# Antibody recognition of a DUF6894 protein at an exposed β-sheet

An exposed β-strand offers backbone hydrogen bonds that a binder must win from water, while the side chains around it impose their own demands of shape and charge. This site, on a DUF6894 family protein from Methylobacterium, combines such a strand with aromatic, acidic and basic side chains and a partly hydrophobic helix. All structures and binding outcomes described here come from computation, and none from experiment.

Target sequence: MPRYFFHFRDDHGSLGHVDTVLPDSGAARLAAIKMMGKVLSGEAEKMTLSEMWHLEVVDGAEAPVFALQIHSTSTGRNRRLAN

Starting antibody Fv: VH: QVQLVQSGAEVKKPGSSVKVSCKASGGSIYLFTVGWVRQAPGQGLEWVGSVAPLLEKSNYARKFQGRVTITADKSSNIAYMELTSLRFEDTAVYYCARTPPPRYRSGPRRASDGMDVWGQGTTVTVSS VL: QSALTQPPSASGSPGQSVTISCTGTYNNIGGYNSVSWYQQHAGKVPKLMIFEDNARPSGVPDRFSGSKSGNTASLTVSGLQAEDEADYYCSSFDDSSLAWVFGGGTKLTVL

A model of the two together, with the target as the first chain:
Amino acid sequence: MPRYFFHFRDDHGSLGHVDTVLPDSGAARLAAIKMMGKVLSGEAEKMTLSEMWHLEVVDGAEAPVFALQIHSTSTGRNRRLAN
Amino acid sequence: QVQLVQSGAEVKKPGSSVKVSCKASGGSIYLFTVGWVRQAPGQGLEWVGSVAPLLEKSNYARKFQGRVTITADKSSNIAYMELTSLRFEDTAVYYCARTPPPRYRSGPRRASDGMDVWGQGTTVTVSS
Amino acid sequence: QSALTQPPSASGSPGQSVTISCTGTYNNIGGYNSVSWYQQHAGKVPKLMIFEDNARPSGVPDRFSGSKSGNTASLTVSGLQAEDEADYYCSSFDDSSLAWVFGGGTKLTVL
């Protein structure tokens, strides 16, 4: 069973990283989608501090397998954090 | 920065079970893979297993398969390793540790391996 | 027996260089496996010195370097200092057993 590495980050840095063995890249893609759902619901306060998030999946040879990007768009000045 | 603090030393009889805890501070235990490594007296390092909490997946070394359960609890921020049917040779210091985040750069992405943050260790002594 | 073979001991005088070998197989070193190295002083927790074959964590001096060729990884300690006296372990993930494996350790003595 190949090893897959899951890394999610925002525009401020790494938020989390996990790895496991899975049967194939289809299983890794499904796991990544489920993982992002858990991150969205479980880390919502952190996610309000950024406008872009990445989930990236690579295999043991560091070959890209799957990626998700989530963008949020705010209007006006209320999106900015204190200077 | 993440710190890992483990539960205290335990003395157990053969055939019993032990559950070691590993509490994270400065980060969420749920967001990274937690590994468990043991070291018997005067001996080298030996991997026991790991848990990837966001993936709900655990991997165990073959020699521990069927006797070990590694879990993580998001609400308490604690990972656990439970080892059952204890034997004299299970006497060791048990460490929890995490893998470093992948180094991101413009070239090919890197899979990150190793264990950069370690708990202080928990001595488990199995004696009659 | 360890899946990764290290010499049980190594030594050098202050200022010299010492190389510690770690030999395995295609399935644990020679493929796309990442090798890491740990330093452990007596009575202390292990400390990561090298990961991803040749990368140093922040705070590890550049006199520690790692390399890999074929099924053998190497840790080189240059400019040897008294505080380098410790046990050193290599580690990698073995693709056949689906497990992390460690070398048996090398006791480095500074003469």

Numbering is sequential along each chain. Antibody residues carry the prefix VH or VL, and unprefixed residues belong to the target. Each candidate is built from, and compared with, the working design, the best one up to that point.

## The central strand and its neighbors

VH L31→W with VH D113→L — predicted call: much worse. The model cannot place this candidate reliably on the target. In the starting design, VH L31 pairs its backbone with H17 and lies against F8 and E43, while VH D113 forms a salt bridge with R3. Added bulk beside the strand, loss of the charge pair, or both could be responsible.

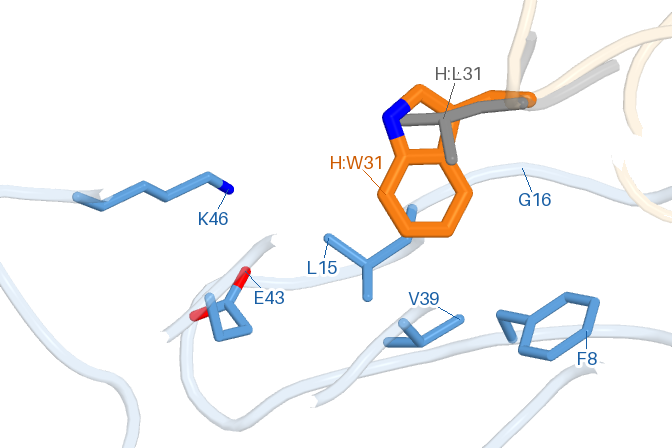
VH L31→W near F8, L15, G16 and E43, with the old side chain gray, the new one orange and target residues blue. In every panel, a dashed line is a polar contact in that particular model; the text follows the consensus of the predictions, so the two can differ.

Relative to the working design, VH T99→H with VH P108→R is predicted to bind much better. Both substitutions are kept. VH T99 hydrogen-bonds only to H17, whereas the histidine retains the backbone bond and reaches D19, whose carboxylate suits an imidazole donor. The arginine merely grazes E62, where the proline had no stable contact. New hydrogen bonds also join VH N59 to T20 and VL N33 to R3. The D19 bond is a plausible contributor, but neither substitution is tested alone.

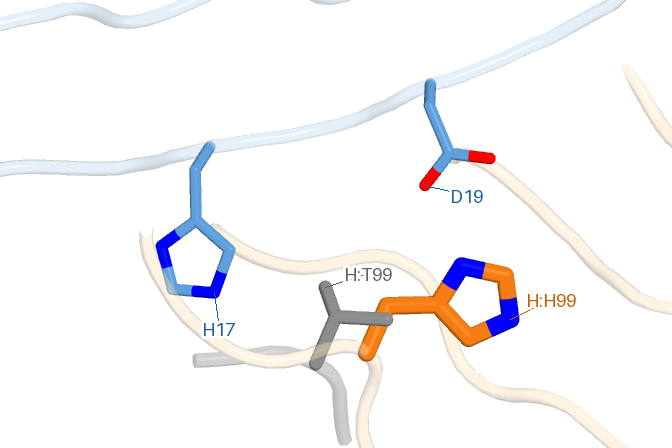
VH T99→H beside H17 and D19.

With VH F32→H, the complex is predicted to weaken greatly. The phenylalanine rests against H17, but the smaller, more polar histidine contacts G16 instead. VH P101 also leaves H17, and VH K74 loses its salt bridge with E43. The phenyl ring may help seat the neighboring loops on the strand.

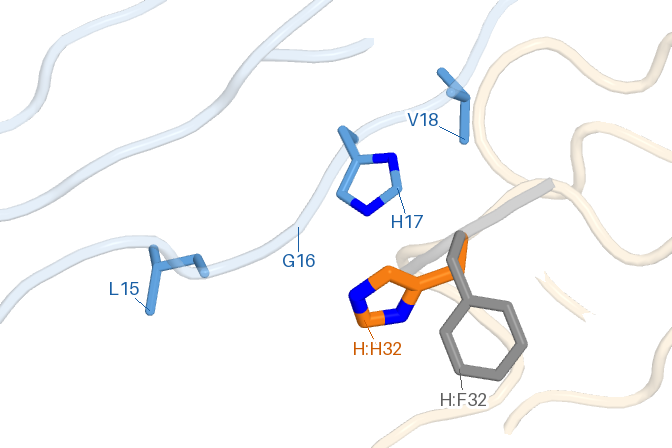
VH F32→H along the segment from L15 to V18.

## The T20 edge and the F5 face

Applied together, VH K57→T and VH R108→V are predicted to be detrimental to binding. Threonine replaces the lysine's packing against T20 with a hydrogen bond, and valine meets V58 in place of the arginine's faint contact with E62. These pairings look chemically reasonable, so the contacts do not explain the decline.

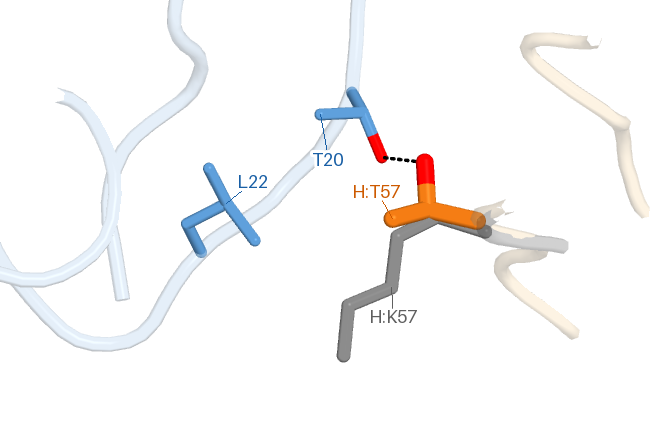
VH K57→T near T20 and L22.

For VH F32→H, VH R109→P and VH S112→N combined, the computed effect is strongly unfavorable. The proline gives up the arginine's hydrogen bond to H7 and salt bridge with E56, but removes a positive charge near R9 and adds contact with V58. The asparagine, like the serine, only brushes F5. The histidine touches both G16 and H17, yet the bridge from VH K74 to E43 again disappears. Since VH F32→H is damaging alone, this candidate says little about the other substitutions.

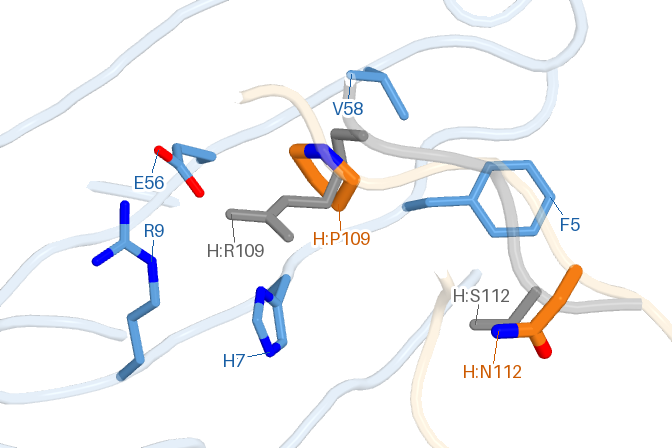
VH R109→P and VH S112→N with F5, H7, R9, E56 and V58.

VH S112→N alone — predicted call: worse. Here the asparagine makes fuller contact with F5 than the serine does. That extra contact brings no benefit, perhaps because holding an amide against an aromatic ring costs hydration without supplying a hydrogen bond.

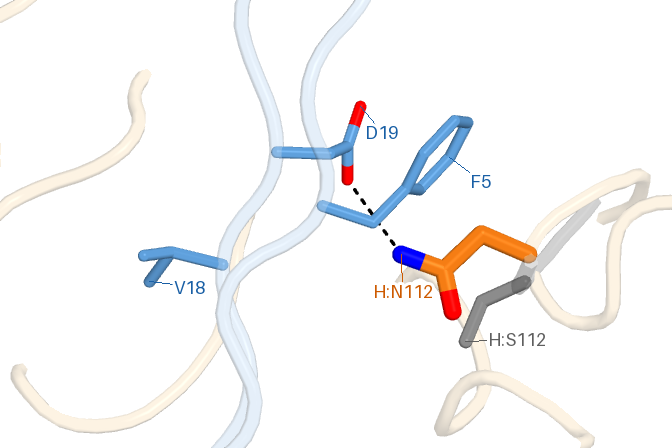
VH S112→N near F5, V18 and D19.

Compared with the working design, VL F93→V is expected to bind much worse. Phenylalanine spans R3 and V21, while valine reaches only R3. Across the interface, VH F32 loses H17 and VH T33 loses its hydrogen bonds to D19. The large ring may therefore support the alignment of the whole Fv on the strand.

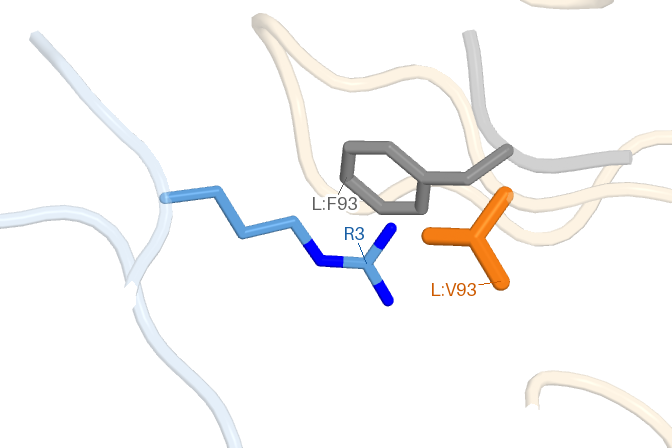
VL F93→V beside R3, with the old binder laid onto the new pose.

## CDR-H3 across the sheet

Owing to VH P101→I, VH R109→P and VL Y32→G, the modelled complex weakens. VH P109 again lies across H7, E56 and V58, and the glycine gives up the tyrosine's contact with A61. The isoleucine fails to keep the proline's contact with H17. VH P100 moves onto F5 and H17, while VH H99 loses its backbone bond to H17, suggesting that the base of the loop has shifted.

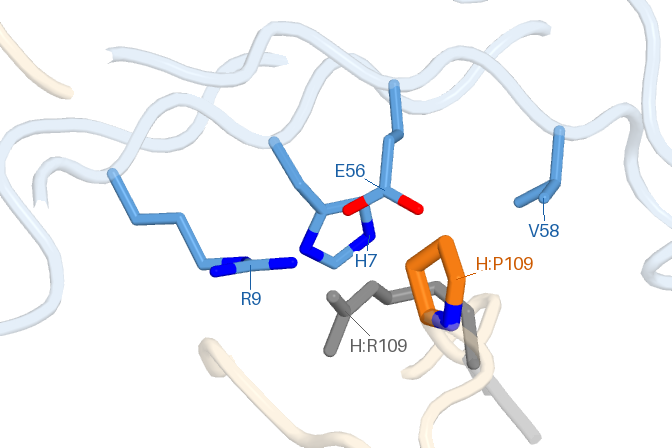
VH R109→P among H7, R9, E56 and V58.

In this binder, VH H99→M with VH R108→Y is predicted to be highly detrimental. Methionine keeps the backbone bond to H17 and still touches D19, but cannot donate a side-chain hydrogen bond to it. Tyrosine contacts P64 instead of grazing E62. The result fits a need for a polar partner at D19, although the tyrosine may share the blame.

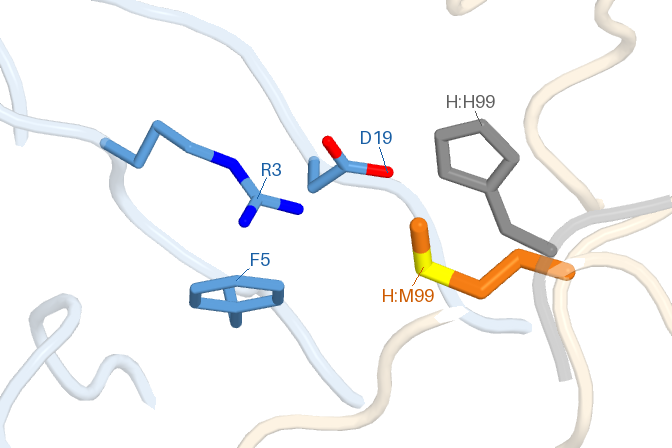
VH H99→M near R3, F5 and D19.

The predicted effect of VH P101→R on binding is strongly unfavorable. Arginine maintains contact with H17 and extends to S14, so lost contacts do not account for the result. A bulky guanidinium group with no acidic partner may be poorly accommodated here.

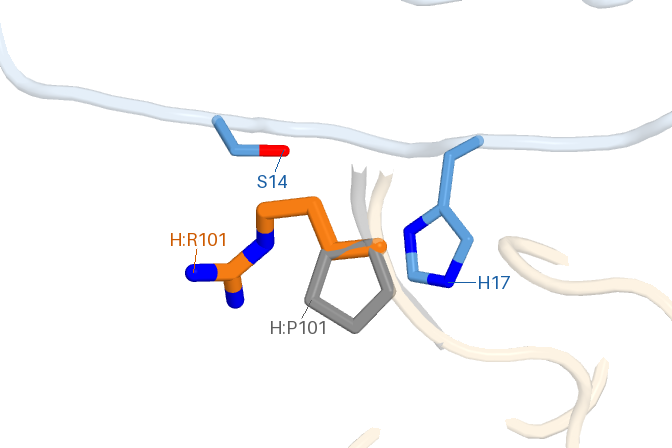
VH P101→R beside S14 and H17.

VH R98→S with VH R110→K — predicted call: much worse. Serine loses the slight contact of VH R98 with H17. Lysine touches F5, G60 and E62 and hydrogen-bonds to the G60 backbone, but lacks the salt bridge that VH R110 makes with E62. VH F32 also leaves H17, and VH T33 loses its bond to the D19 side chain. Either arginine could matter, and conserving a charge evidently need not conserve its pairing.

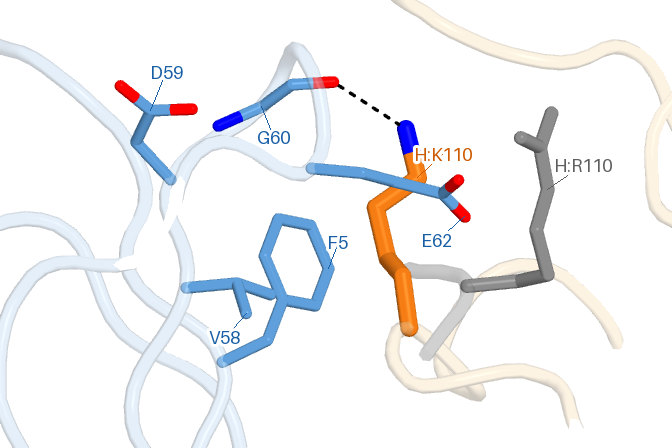
VH R110→K near F5, G60 and E62.

Relative to the working design, the combination of VH P100→A, VH R109→P and VL Y32→G is predicted to bind better. All are carried forward. Alanine, like the proline before it, only skims H17, and the glycine again forgoes A61. VH P109 covers H7, E56 and V58 without putting a charge beside R9, which now hydrogen-bonds to VH Y104. VH R108 gains P64, and VH A111 gains G60. This candidate differs from the earlier one containing VH P101→I only at VH positions 100 and 101, so the contrast points to the loop base, without separating a benefit of alanine from a cost of isoleucine.

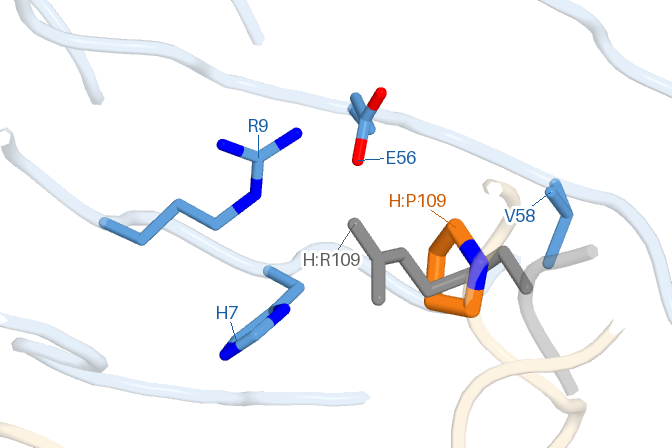
VH R109→P with H7, R9, E56 and V58.

## CDR-L3 and the flanks of the site

With VL W100→P, the complex is predicted to strengthen. The proline joins the working design. The tryptophan has only marginal contact with R3 and D19 by this stage, and proline has no lasting target contact. A salt bridge appears between VH R105 and E62, so the gain is probably indirect, perhaps because removing the indole lets CDR-H3 settle differently.

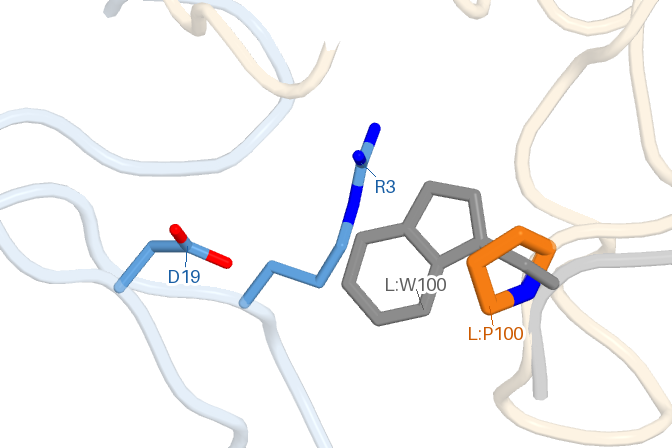
VL W100→P near R3 and D19.

Applied to this binder, VL L98→I is predicted to be neutral for binding. Isoleucine preserves the contact with M1 and adds V21. This hydrophobic edge appears to accept either isomer, and leucine is retained.

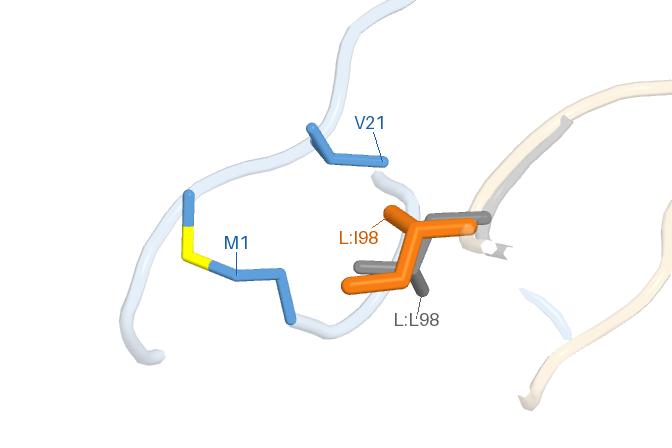
VL L98→I beside M1 and V21.

For VH L54→R, VH A111→I and VL F93→P together, the computed effect is strongly unfavorable. No dependable binding arrangement emerges. VH L54 normally sits among V18, M35 and V39, a hydrophobic setting ill suited to arginine. VH A111 fits against F5, G60 and E62, where a branched side chain could crowd, and proline removes the ring of VL F93 from R3. Any of these could contribute.

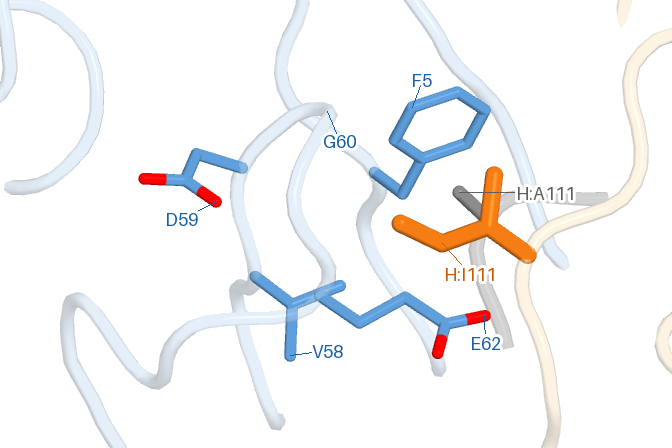
VH A111→I near F5, G60 and E62.

VH P101→K — predicted call: about the same. Proline stays in the working design. Lysine trades packing against H17 for a backbone hydrogen bond to it and a contact with S14, which may balance out. Its tolerance suggests that neither positive charge nor loss of proline alone explains the arginine result, although the surrounding design has since changed.

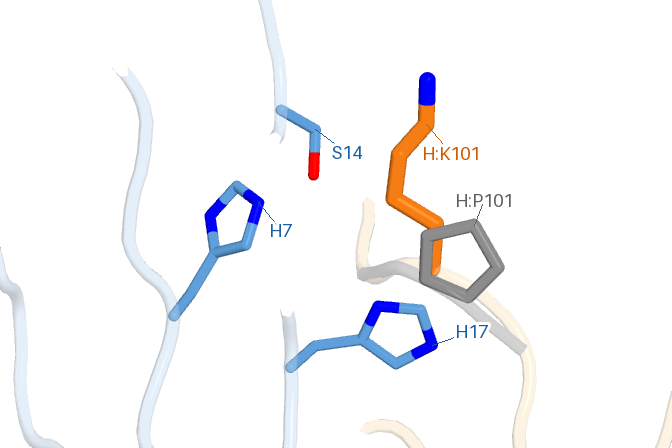
VH P101→K with H7, S14 and H17.

Against the working design, the combination of VH K57→S, VH Y104→Q and VH A111→M is expected to bind much worse. Serine keeps contact with T20 and adds a hydrogen bond. Glutamine loses the tyrosine's hydrogen bonds to H7 and R9 and its packing against H7. Methionine touches the same residues as alanine but lacks the backbone bond to E62. That acid also loses its bridge to VH R105 and now lies near the like-charged VL E52. Disruption around H7 and E62 is a likely cause, though no substitution is isolated.

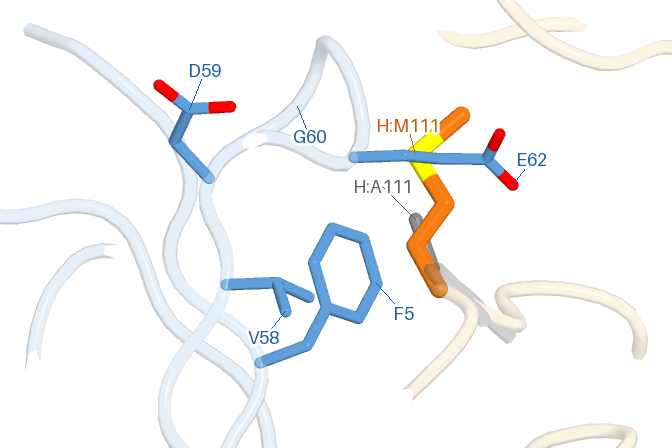
VH A111→M near F5, G60 and E62.

## What the target asks of a binder

The best design carries VH T99→H, VH P100→A, VH P108→R, VH R109→P, VL Y32→G and VL W100→P. It has a confidently modelled interface and is predicted to bind much better than the starting Fv.

Final design: VH: QVQLVQSGAEVKKPGSSVKVSCKASGGSIYLFTVGWVRQAPGQGLEWVGSVAPLLEKSNYARKFQGRVTITADKSSNIAYMELTSLRFEDTAVYYCARHAPPRYRSGRPRASDGMDVWGQGTTVTVSS VL: QSALTQPPSASGSPGQSVTISCTGTYNNIGGGNSVSWYQQHAGKVPKLMIFEDNARPSGVPDRFSGSKSGNTASLTVSGLQAEDEADYYCSSFDDSSLAPVFGGGTKLTVL

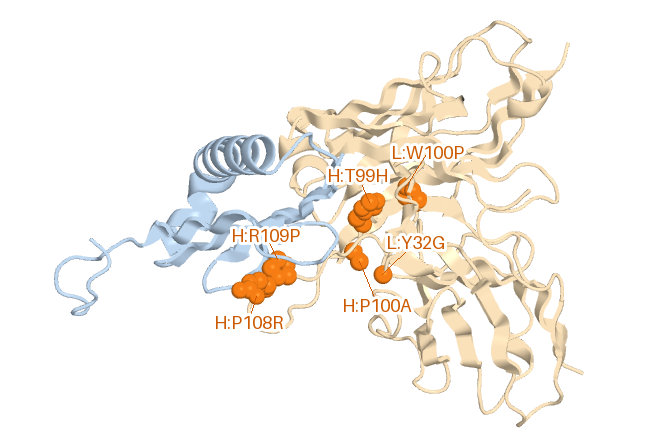
The final complex, with the target pale blue, the binder pale orange and side chains that differ from the start shown as orange spheres.

The predictions favor a binder anchored on the strand from H17 to D19, with backbone bonds from VH L31, VH T33 and VH H99, polar side chains facing D19, and VH F32 against H17. On the helix side, the favored design places VH L54 and VH L55 against V18 and M35, and the acidic VH E56 against K38. Across the sheet, VH Y104 serves H7 and R9, VH P109 covers V58, and the small VH A111 lies beside F5. VH R105 and VH R110 pair with E62, while R3 meets the acidic VH D113 and the aromatic VL F93. Many of these preferences rest on contacts or combined substitutions only.

Single substitutions give the clearest predicted guidance: keep phenylalanine at VH 32 and VL 93, prefer proline to tryptophan at VL 100, and avoid arginine at VH 101 and asparagine at VH 112. Added contacts alone are a poor guide, and the predictions repeatedly disfavor candidates that loosen the hold on H17 and D19.